Interviewer: The target is the translation elongation factor EFTu/EF1A C-terminal domain-containing protein from Actinomycetes.

Target sequence: MLAEIENPLASAVLTWIPADNGGRRSGPPTAPVYSATAAFRLGDDTQPGWPAVADQVSILLQRMSQLPTETENVKVGFLFPELAAPFVKPGAEFVVLEGPKVVATGVIKEVFNWV

Starting nanobody sequence: EVQLVESGGGVVQPGRSLRLSCAASGFTISKYLMHWVRQAPGKGLEWIGNIDKSGTIKYNPSLKSLVTISRDDSTNTLYLQMNSLRAEDTAIYYCARFPVIIRRGNHERNYWGKGTLVTVSS

This is the structural model for those sequences.
């Protein structure tokens, strides 16, 4: 089980979608580091069908608390940060996916000297 | 149910070789991009390499001379051969199924094993 992200690229505020609104059946994940895919909204992108038709990248999310909350701060990391760096800037919006299912929304807060 | 189970870790002397296994169930390993990743104590994740659907293998350039990735489709198993082990190779070793980039709205989930510990100690 992944325990922590030593060199996170950013911090973000994450909002989990409730199970009764299409989110994860079991609620927020319990692992310290959660591995999923993400689609970033690129500026004034008006692409029809976003995020379902968007390119996605594998993302790592470290939860800072185990408390049952819909909104939380996370550390954001990537195994291939060069591929993600163009998208990761303060205020960048993204969604977190498990396959076709959007399970959370996120906003980048701070970027840690990597771009 | 997708599962990945690593094995073959343990304590090994410097200079020795070790082969790790990753038994996959719930999917056909040759149909997905499969990775080896490690994490040393107190360090970040380090990608070791992957093997794609066509059998093409890519390595982290800093580890390329020390490791060999292979796949046995008949046993649905991924392997990592490590040679000339050093103390800095002490880490938890993970196999994982994850895409690097997903194009055209295709959908794929990430899966990680629980890892196997390798300790290189004299």
């Amino acid at each position: 089980m992944l325990a922590e992200i030593e060199n996170p690229l950013a911090s973000a505020v994450l909002t989990w979608i409730p199970a009764d609104n299409g989110g994860r059946r079991s609620g927020p994940p319990t692992a310290p580091v959660y591995s999923a895919t993400a689609a970033f909204r690129l500026g004034d992108d008006t692409q029809p069908g976003w995020p379902a038709v968007a390119d996605q990248v594998s993302i790592l999310l470290q939860r800072m608390s185990q408390l049952p909350t819909e909104t939380e701060n996370v550390k954001v990391g990537f195994l291939f940060p060069e591929l993600a760096a163009p998208f990761v800037k303060p205020g960048a919006e993204f969604v977190v996916l498990e396959g076709p299912k959007v399970v959370a929304t996120g906003v980048i807060k701070e970027v840690f000297n990597w771009v | 149910e997708v599962q990945l189970v690593e094995s073959g870790g343990g304590v090994v002397q410097p200079g020795r070789s070790l082969r790790l296994s990753c038994a996959a169930s719930g999917f056909t390993i040759s149909k997905y991009l499969m990775h080896w990743v490690r994490q040393a104590p107190g360090k970040g994740l380090e990608w070791i390499g992957n093997i794609d659907k066509s059998g093409t293998i890519k390595y982290n350039p800093s580890l390329k001379s020390l490791v060999t990735i292979s796949r046995d489709d008949s046993t649905n198993t991924l392997y990592l051969q490590m040679n000339s082990l050093r103390a800095e190779d002490t880490a938890i070793y993970y196999c994982a199924r994850f895409p690097v980039i997903i194009r055209r709205g295709n959908h794929e989930r990430n899966y990680w094993g629980k890892g196997t510990l390798v300790t290189v100690s004299s």

Designer: Every structure and outcome here comes from computer prediction rather than measurement.

Interviewer: Numbering each chain sequentially, should tryptophan in place of the binder's Gly105 go into affinity maturation?

Designer: No, it is predicted to undermine binding. Gly105, in the binder's CDR3 loop, only grazes the target's Ala52, and with tryptophan the binder has no reliable placement. The loop may need glycine's small size or backbone freedom here.

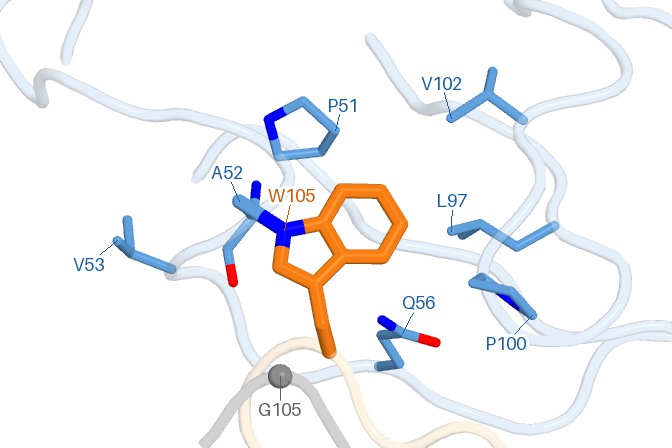
Tryptophan (orange) in place of Gly105 (gray), with target residues in blue, including Ala52, Val53 and Gln56. These views use one predicted model apiece and draw its polar contacts as dashes; the text goes by what most predictions agree on, which may be fewer bonds.

Interviewer: Is complex formation favoured or disfavoured by isoleucine in place of Val100?

Designer: Favoured, in the prediction, and this becomes the best design so far. Both CDR3 side chains rest against the target's Phe80, although the binder's Ile101 now loses contact with target Leu83. Isoleucine's extra carbon plausibly covers the aromatic ring more fully.

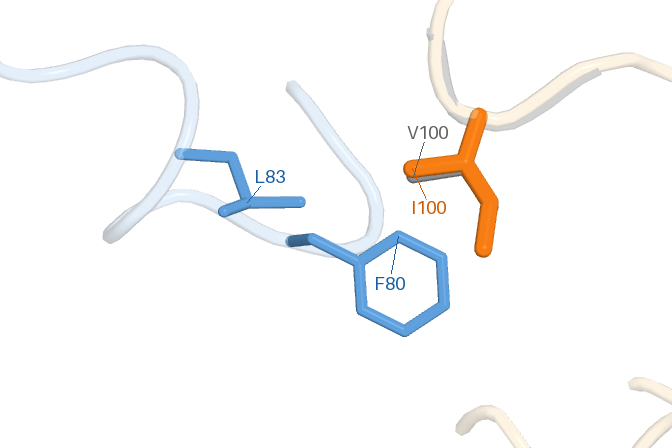
Isoleucine in place of Val100, with the target's Phe80 and Leu83.

Interviewer: Would aspartate in place of Gly105, with tyrosine in place of Asn110, help or hurt the interaction?

Designer: Hurt badly, by the prediction. Asn110, also in CDR3, fits against the target's strands, hydrogen bonding to Ser35, Ser58 and the backbone of Ala36. The variant has no convincing bound arrangement. Tyrosine may be too large for that polar site, but the new charge near target Ala52 could also contribute.

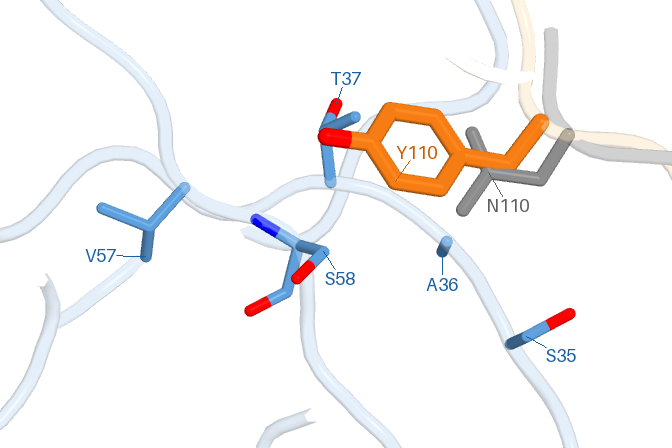
Tyrosine in place of Asn110, with the target's Ser35, Ala36 and Ser58.

Interviewer: With only histidine in place of Asn110, is the binder a weaker or stronger partner?

Designer: Weaker, as modelled. Histidine keeps asparagine's hydrogen bond partners, adds a bond to the target's Thr37 and presses against its Ser58, so the contacts don't explain the decline. Perhaps the ring reaches those partners with poorer geometry.

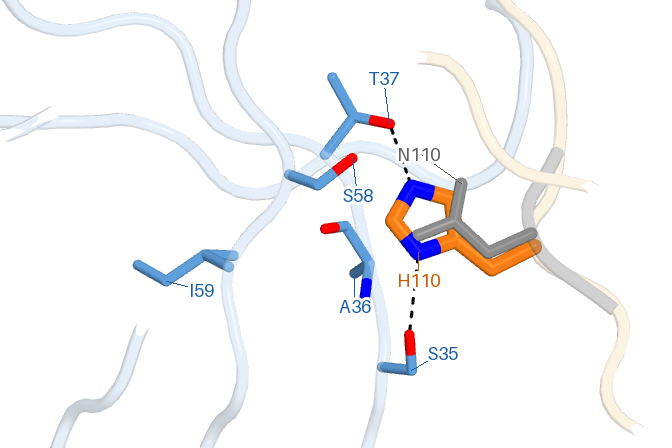
Histidine in place of Asn110, with the target's Ser35, Ala36, Thr37 and Ser58.

Interviewer: Does glutamate in place of Phe98 belong in affinity maturation?

Designer: No, predicted binding falls sharply. Phe98 in CDR3 lies against the target's Leu79, and with glutamate no dependable complex emerges. A carboxylate beside leucine would probably give up water without gaining a polar partner.

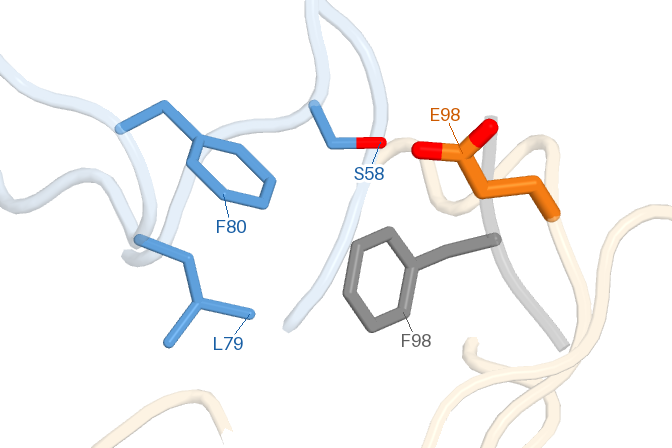
Glutamate in place of Phe98, overlaid on the earlier design's pose, with the target's Ser58, Leu79 and Phe80.

Interviewer: Do valine in place of Ile101 and serine in place of Asn110 favour or disfavour the complex?

Designer: They strongly disfavour it in the model, leaving the binder's position uncertain. Ile101 in CDR3 only skims target residues Asp55 to Val57. Serine may be too short to span Asn110's hydrogen bond partners, though the two effects can't be separated.

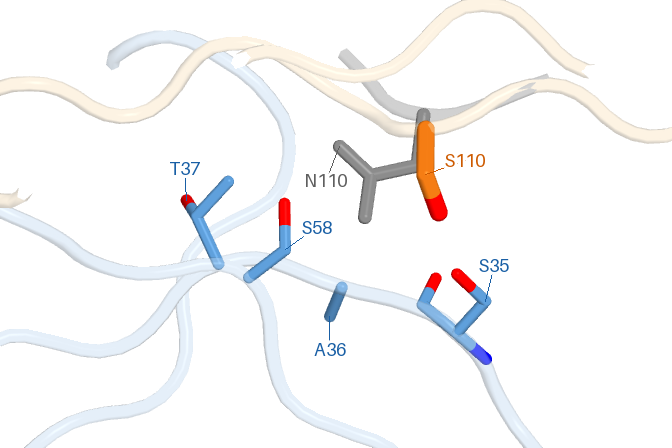
Serine in place of Asn110, overlaid on the earlier design's pose, with the target's Ser35, Ala36 and Ser58.

Interviewer: Would aspartate in place of Glu108 help or hurt?

Designer: It is expected to hurt. Glu108 in CDR3 brushes the target's Thr37 and Gly99, while aspartate reaches only Gly99. The binder shifts, and its Arg104 loses both a contact with target Val53 and a backbone hydrogen bond to target Asp55. With the charge unchanged, side-chain length seems to influence how the loop sits.

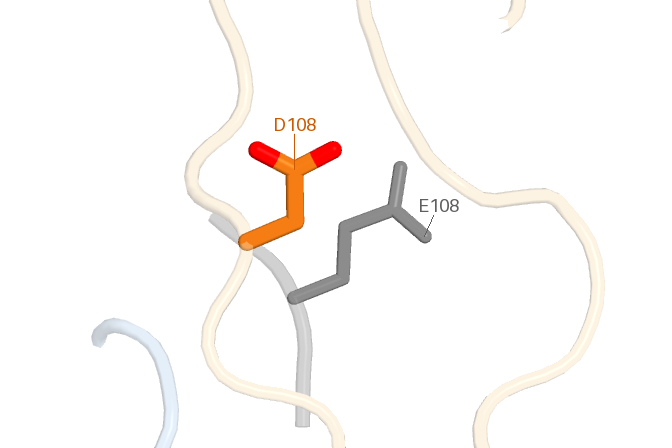
Aspartate in place of Glu108, with no target residue near enough to draw.

Interviewer: Is the variant with valine in place of Ile102 and histidine in place of Asn110 a weaker or stronger partner?

Designer: Weaker, the prediction suggests. Valine preserves this CDR3 position's packing and backbone hydrogen bond with the target's Gln56 but loses its Thr37, and the binder's Arg109 comes off target Glu98. Histidine retains asparagine's hydrogen bonds, yet it is unfavourable alone, so valine's share is unclear.

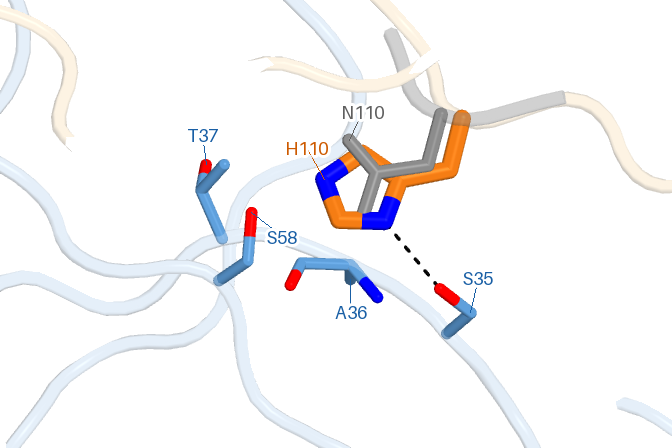
Histidine in place of Asn110, with the target's Ser35, Ala36, Thr37 and Ser58.

Interviewer: Should asparagine in place of Glu108 be carried into affinity maturation?

Designer: No, computed binding is far poorer, with no trustworthy placement on the target. Glutamate's faint contacts with target Thr37 and Gly99 don't account for that. Its charge and length might help organise the arginine-rich CDR3.

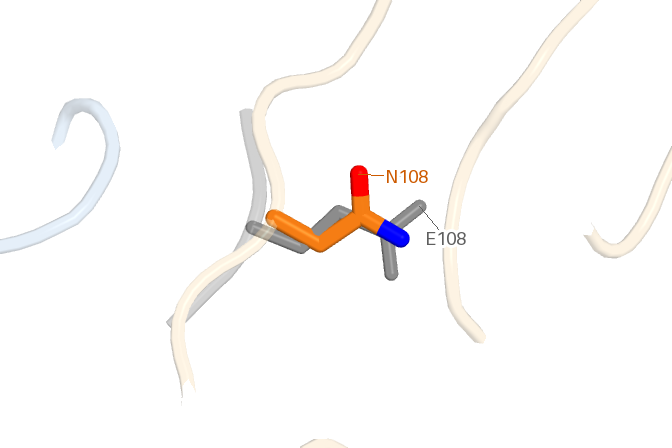
Asparagine in place of Glu108, with no target residue close enough to show.

Interviewer: Is complex formation favoured or disfavoured by leucine in place of Phe98 plus lysine in place of Arg104?

Designer: Favoured, as computed, so both join Ile100 in the best design so far. Leucine keeps the hydrophobic contact with target Leu79. Lysine, like arginine at this CDR3 position, leans on the target's Val53 and bonds through its backbone to target Asp55. The binder's His35, in CDR1, also gains contact with target Phe80. Neither replacement can be credited alone.

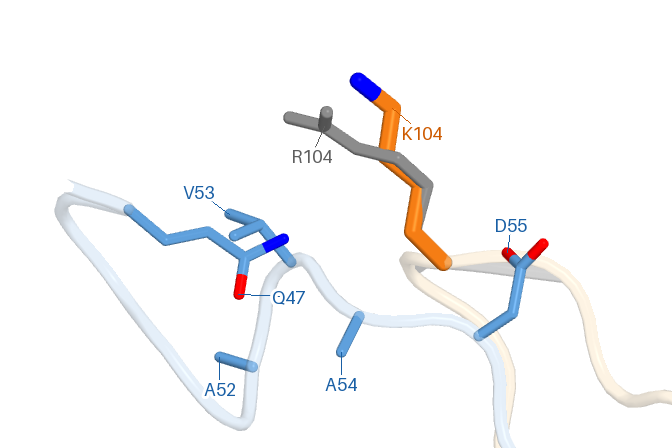
Lysine in place of Arg104, with the target's Ala52, Val53 and Asp55.

Interviewer: Would arginine in place of Glu108 help or hurt the interaction?

Designer: Hurt a great deal, according to the model. Arginine grazes the target's Thr37 and Gly99 just as glutamate does, so the contacts offer no explanation. Reversing the charge may unsettle a loop that already carries several positive residues.

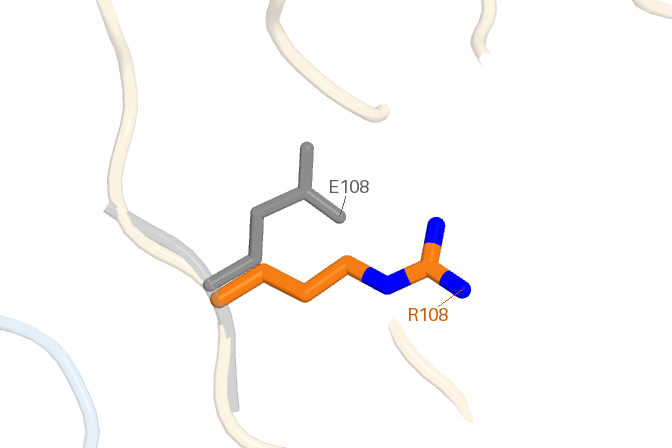
Arginine in place of Glu108, with no target residue within drawing range.

Interviewer: Does lysine in place of Leu98 make a weaker or stronger partner?

Designer: A much weaker one is predicted. Leucine sits against the target's Leu79, whereas the lysine variant finds no clear way to dock. Both charges fare poorly here, which suggests that this position needs to be nonpolar.

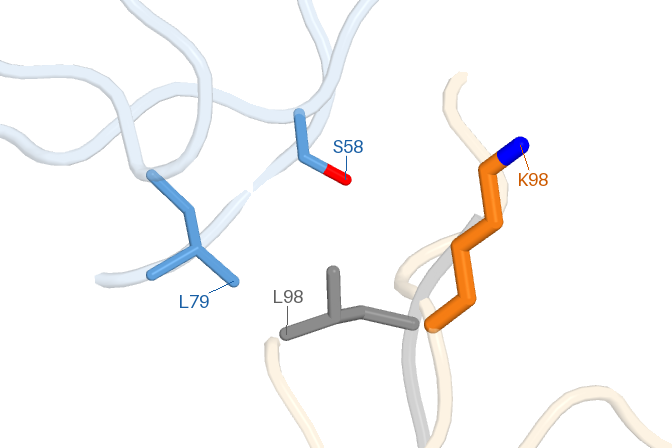
Lysine in place of Leu98, overlaid on the earlier design's pose, with the target's Ser58 and Leu79.

Interviewer: Should glutamine in place of Asn110 go into affinity maturation?

Designer: No, it severely undermines predicted binding, and the bound arrangement becomes uncertain. Glutamine offers the same amide one carbon further out. The hydrogen bonds to the target's Ser35, Ala36 and Ser58 apparently depend on asparagine's exact reach.

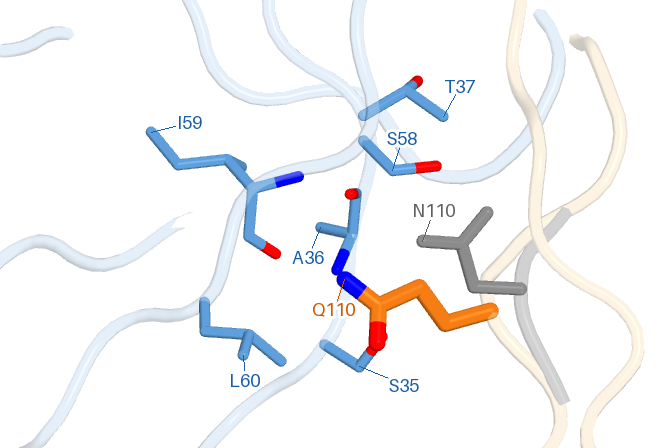
Glutamine in place of Asn110, overlaid on the earlier design's pose, with the target's Ser35, Ala36 and Ser58.

Interviewer: Is the complex favoured or disfavoured by glycine in place of Asn106 together with histidine in place of Asn110?

Designer: Disfavoured, in the model. Glycine keeps the CDR3 backbone bond to target Gln56, histidine keeps asparagine's partners, and the binder's Ile101 regains target Leu83. In the binder's framework, however, Trp47 loses target Leu79 and Lys114 loses its backbone bond to target Met1. With histidine present, glycine's own effect is unknown.

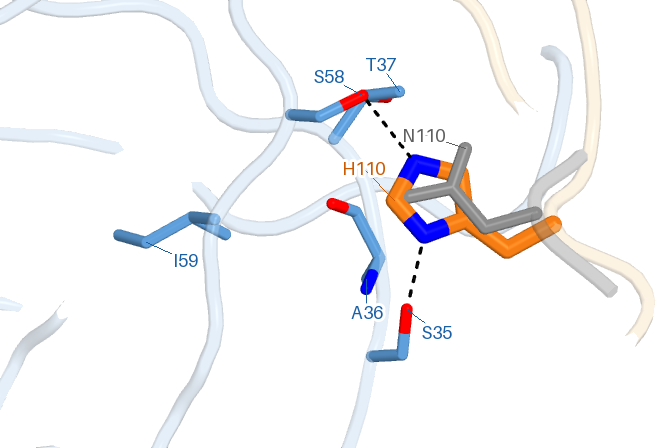
Histidine in place of Asn110, with the target's Ser35, Ala36, Thr37 and Ser58.

Interviewer: Would serine in place of Ile100 and histidine in place of Arg109 help or hurt?

Designer: They are predicted to hurt greatly, yielding no credible complex. Ile100 covers the target's Phe80, and Arg109 in CDR3 lies along target Glu98 and forms a salt bridge with it. Serine is small and polar and histidine mostly uncharged, so either could remove something important.

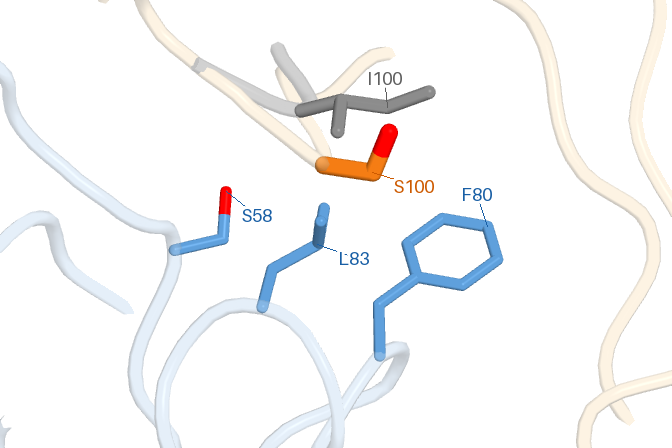
Serine in place of Ile100, with the target's Ser58, Phe80 and Leu83.

Interviewer: Is the variant with glycine in place of Lys104 a weaker or stronger partner?

Designer: Stronger, by the prediction, making it the best design so far. Lysine's contact with the target's Val53 goes, but the backbone bond to target Asp55 stays, and the binder's Gly105 gains a backbone-to-backbone hydrogen bond with target Ala52. Glycine's flexibility probably lets the loop settle against this helical patch.

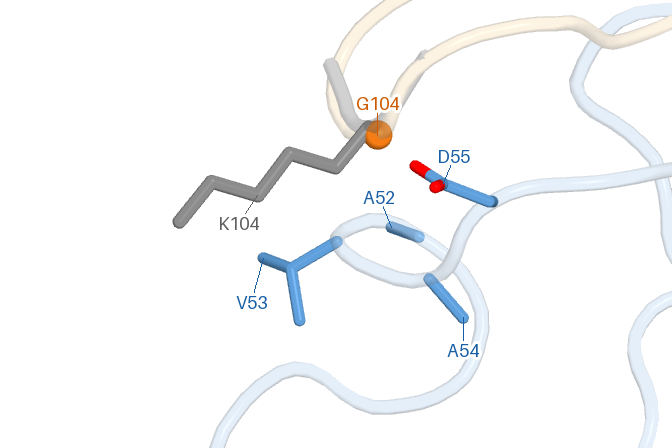
Glycine in place of Lys104, with the target's Ala52, Val53 and Asp55.

Interviewer: Should aspartate in place of His107 and tyrosine in place of Asn110 enter affinity maturation?

Designer: No, modelled binding drops steeply, and the binder can't be placed with confidence. His107 in CDR3 rests on the target's Gly99 and Pro100, a surface that may suit a ring better than a carboxylate. Tyrosine could also crowd Asn110's site, so the blame can't be divided.

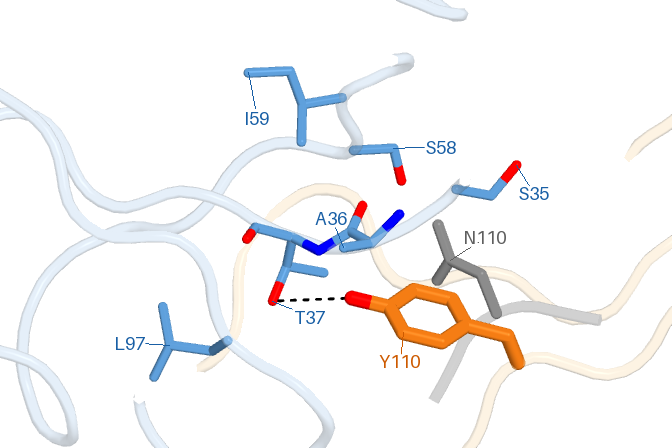
Tyrosine in place of Asn110, with the target's Ser35, Ala36, Thr37 and Ser58.

Interviewer: Do isoleucine in place of the binder's His35 and tryptophan in place of Ile100 favour or disfavour complex formation?

Designer: They heavily disfavour it, as computed. His35 touches the target's Phe80, while isoleucine there makes no lasting contact. Tryptophan spreads across the target's Leu79, Phe80 and Leu83, but the binder's Trp47 loses Leu79. The large ring may displace its neighbours, or losing histidine may be the greater cost.

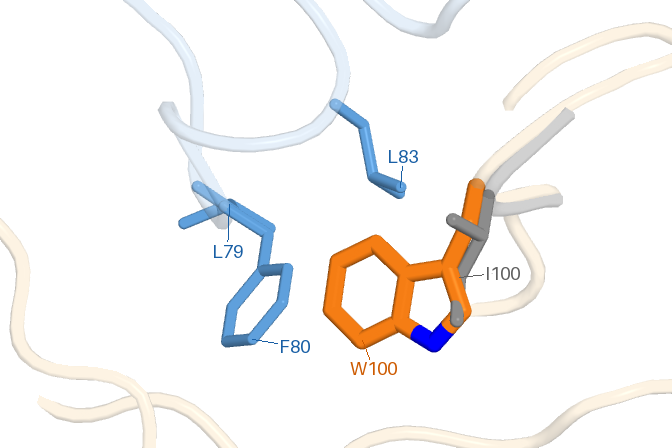
Tryptophan in place of Ile100, with the target's Leu79, Phe80 and Leu83.

Interviewer: Would valine in place of Leu98 and histidine in place of Arg103 help or hurt?

Designer: Hurt, the prediction says. In the best design so far, Leu98 only brushes the target's Ser58 and Leu79, and valine reaches just Ser58. Arg103 in CDR3 forms a salt bridge with target Asp55, whereas histidine merely skims that residue and the adjacent Ala54. The lost charge pair is a plausible cause, though it isn't isolated.

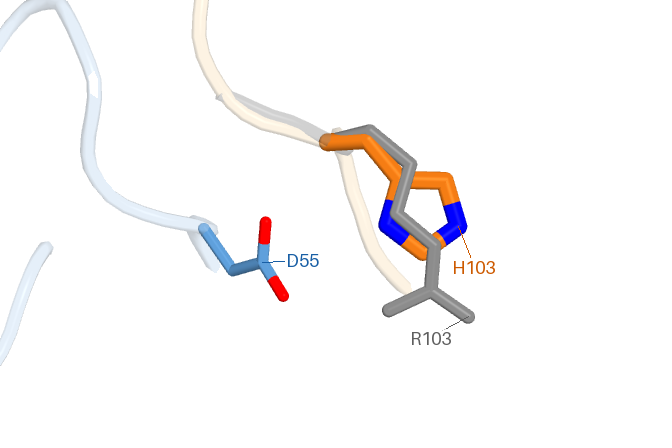
Histidine in place of Arg103, with the target's Asp55.

Interviewer: Which design is best overall?

Designer: The one with leucine in place of Phe98, isoleucine in place of Val100 and glycine in place of Arg104. Its predicted binding is far better than the starting design's, with moderate confidence in the interface.

Its sequence: EVQLVESGGGVVQPGRSLRLSCAASGFTISKYLMHWVRQAPGKGLEWIGNIDKSGTIKYNPSLKSLVTISRDDSTNTLYLQMNSLRAEDTAIYYCARLPIIIRGGNHERNYWGKGTLVTVSS

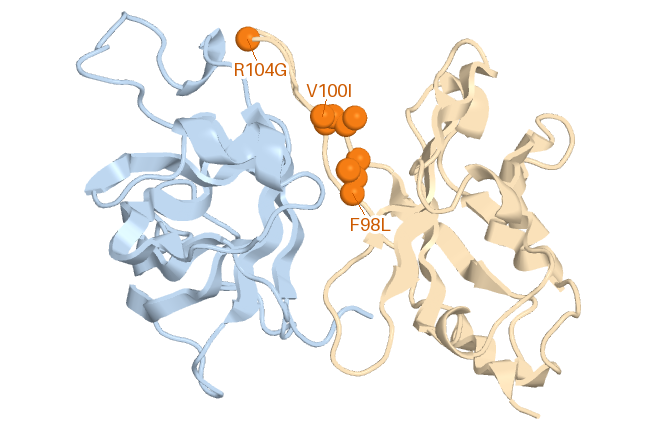
The whole final complex, with the target pale blue, the binder pale orange and side chains that differ from the start as orange spheres.

Interviewer: What does this target want from a binder?

Designer: The predictions favour hydrophobic cover for the target's Leu79 and Phe80, supplied by the binder's Ile100, Val37 and Trp47, with His35 and a nonpolar residue at 98 alongside. They favour glycines at binder positions 104 and 105, whose backbones bond to the target's Asp55 and Ala52, and asparagine at 110 for the target's Ser35, Ala36 and Ser58.

The preferred binder also keeps Ile102 against target Thr37 and Gln56, Arg103 paired with target Asp55, His107 on target Pro100 and Arg109 on target Glu98, though none of these is varied alone. Its framework holds the target's N-terminus through Gln39, Leu45, Tyr94, Trp112 and Lys114.

The predictions argue against a charge at binder position 98, bulk at 105, and replacing Asn110 or Glu108, even though that glutamate hardly meets the target. On the less direct evidence of paired replacements, they also discourage a small polar or very large side chain at 100.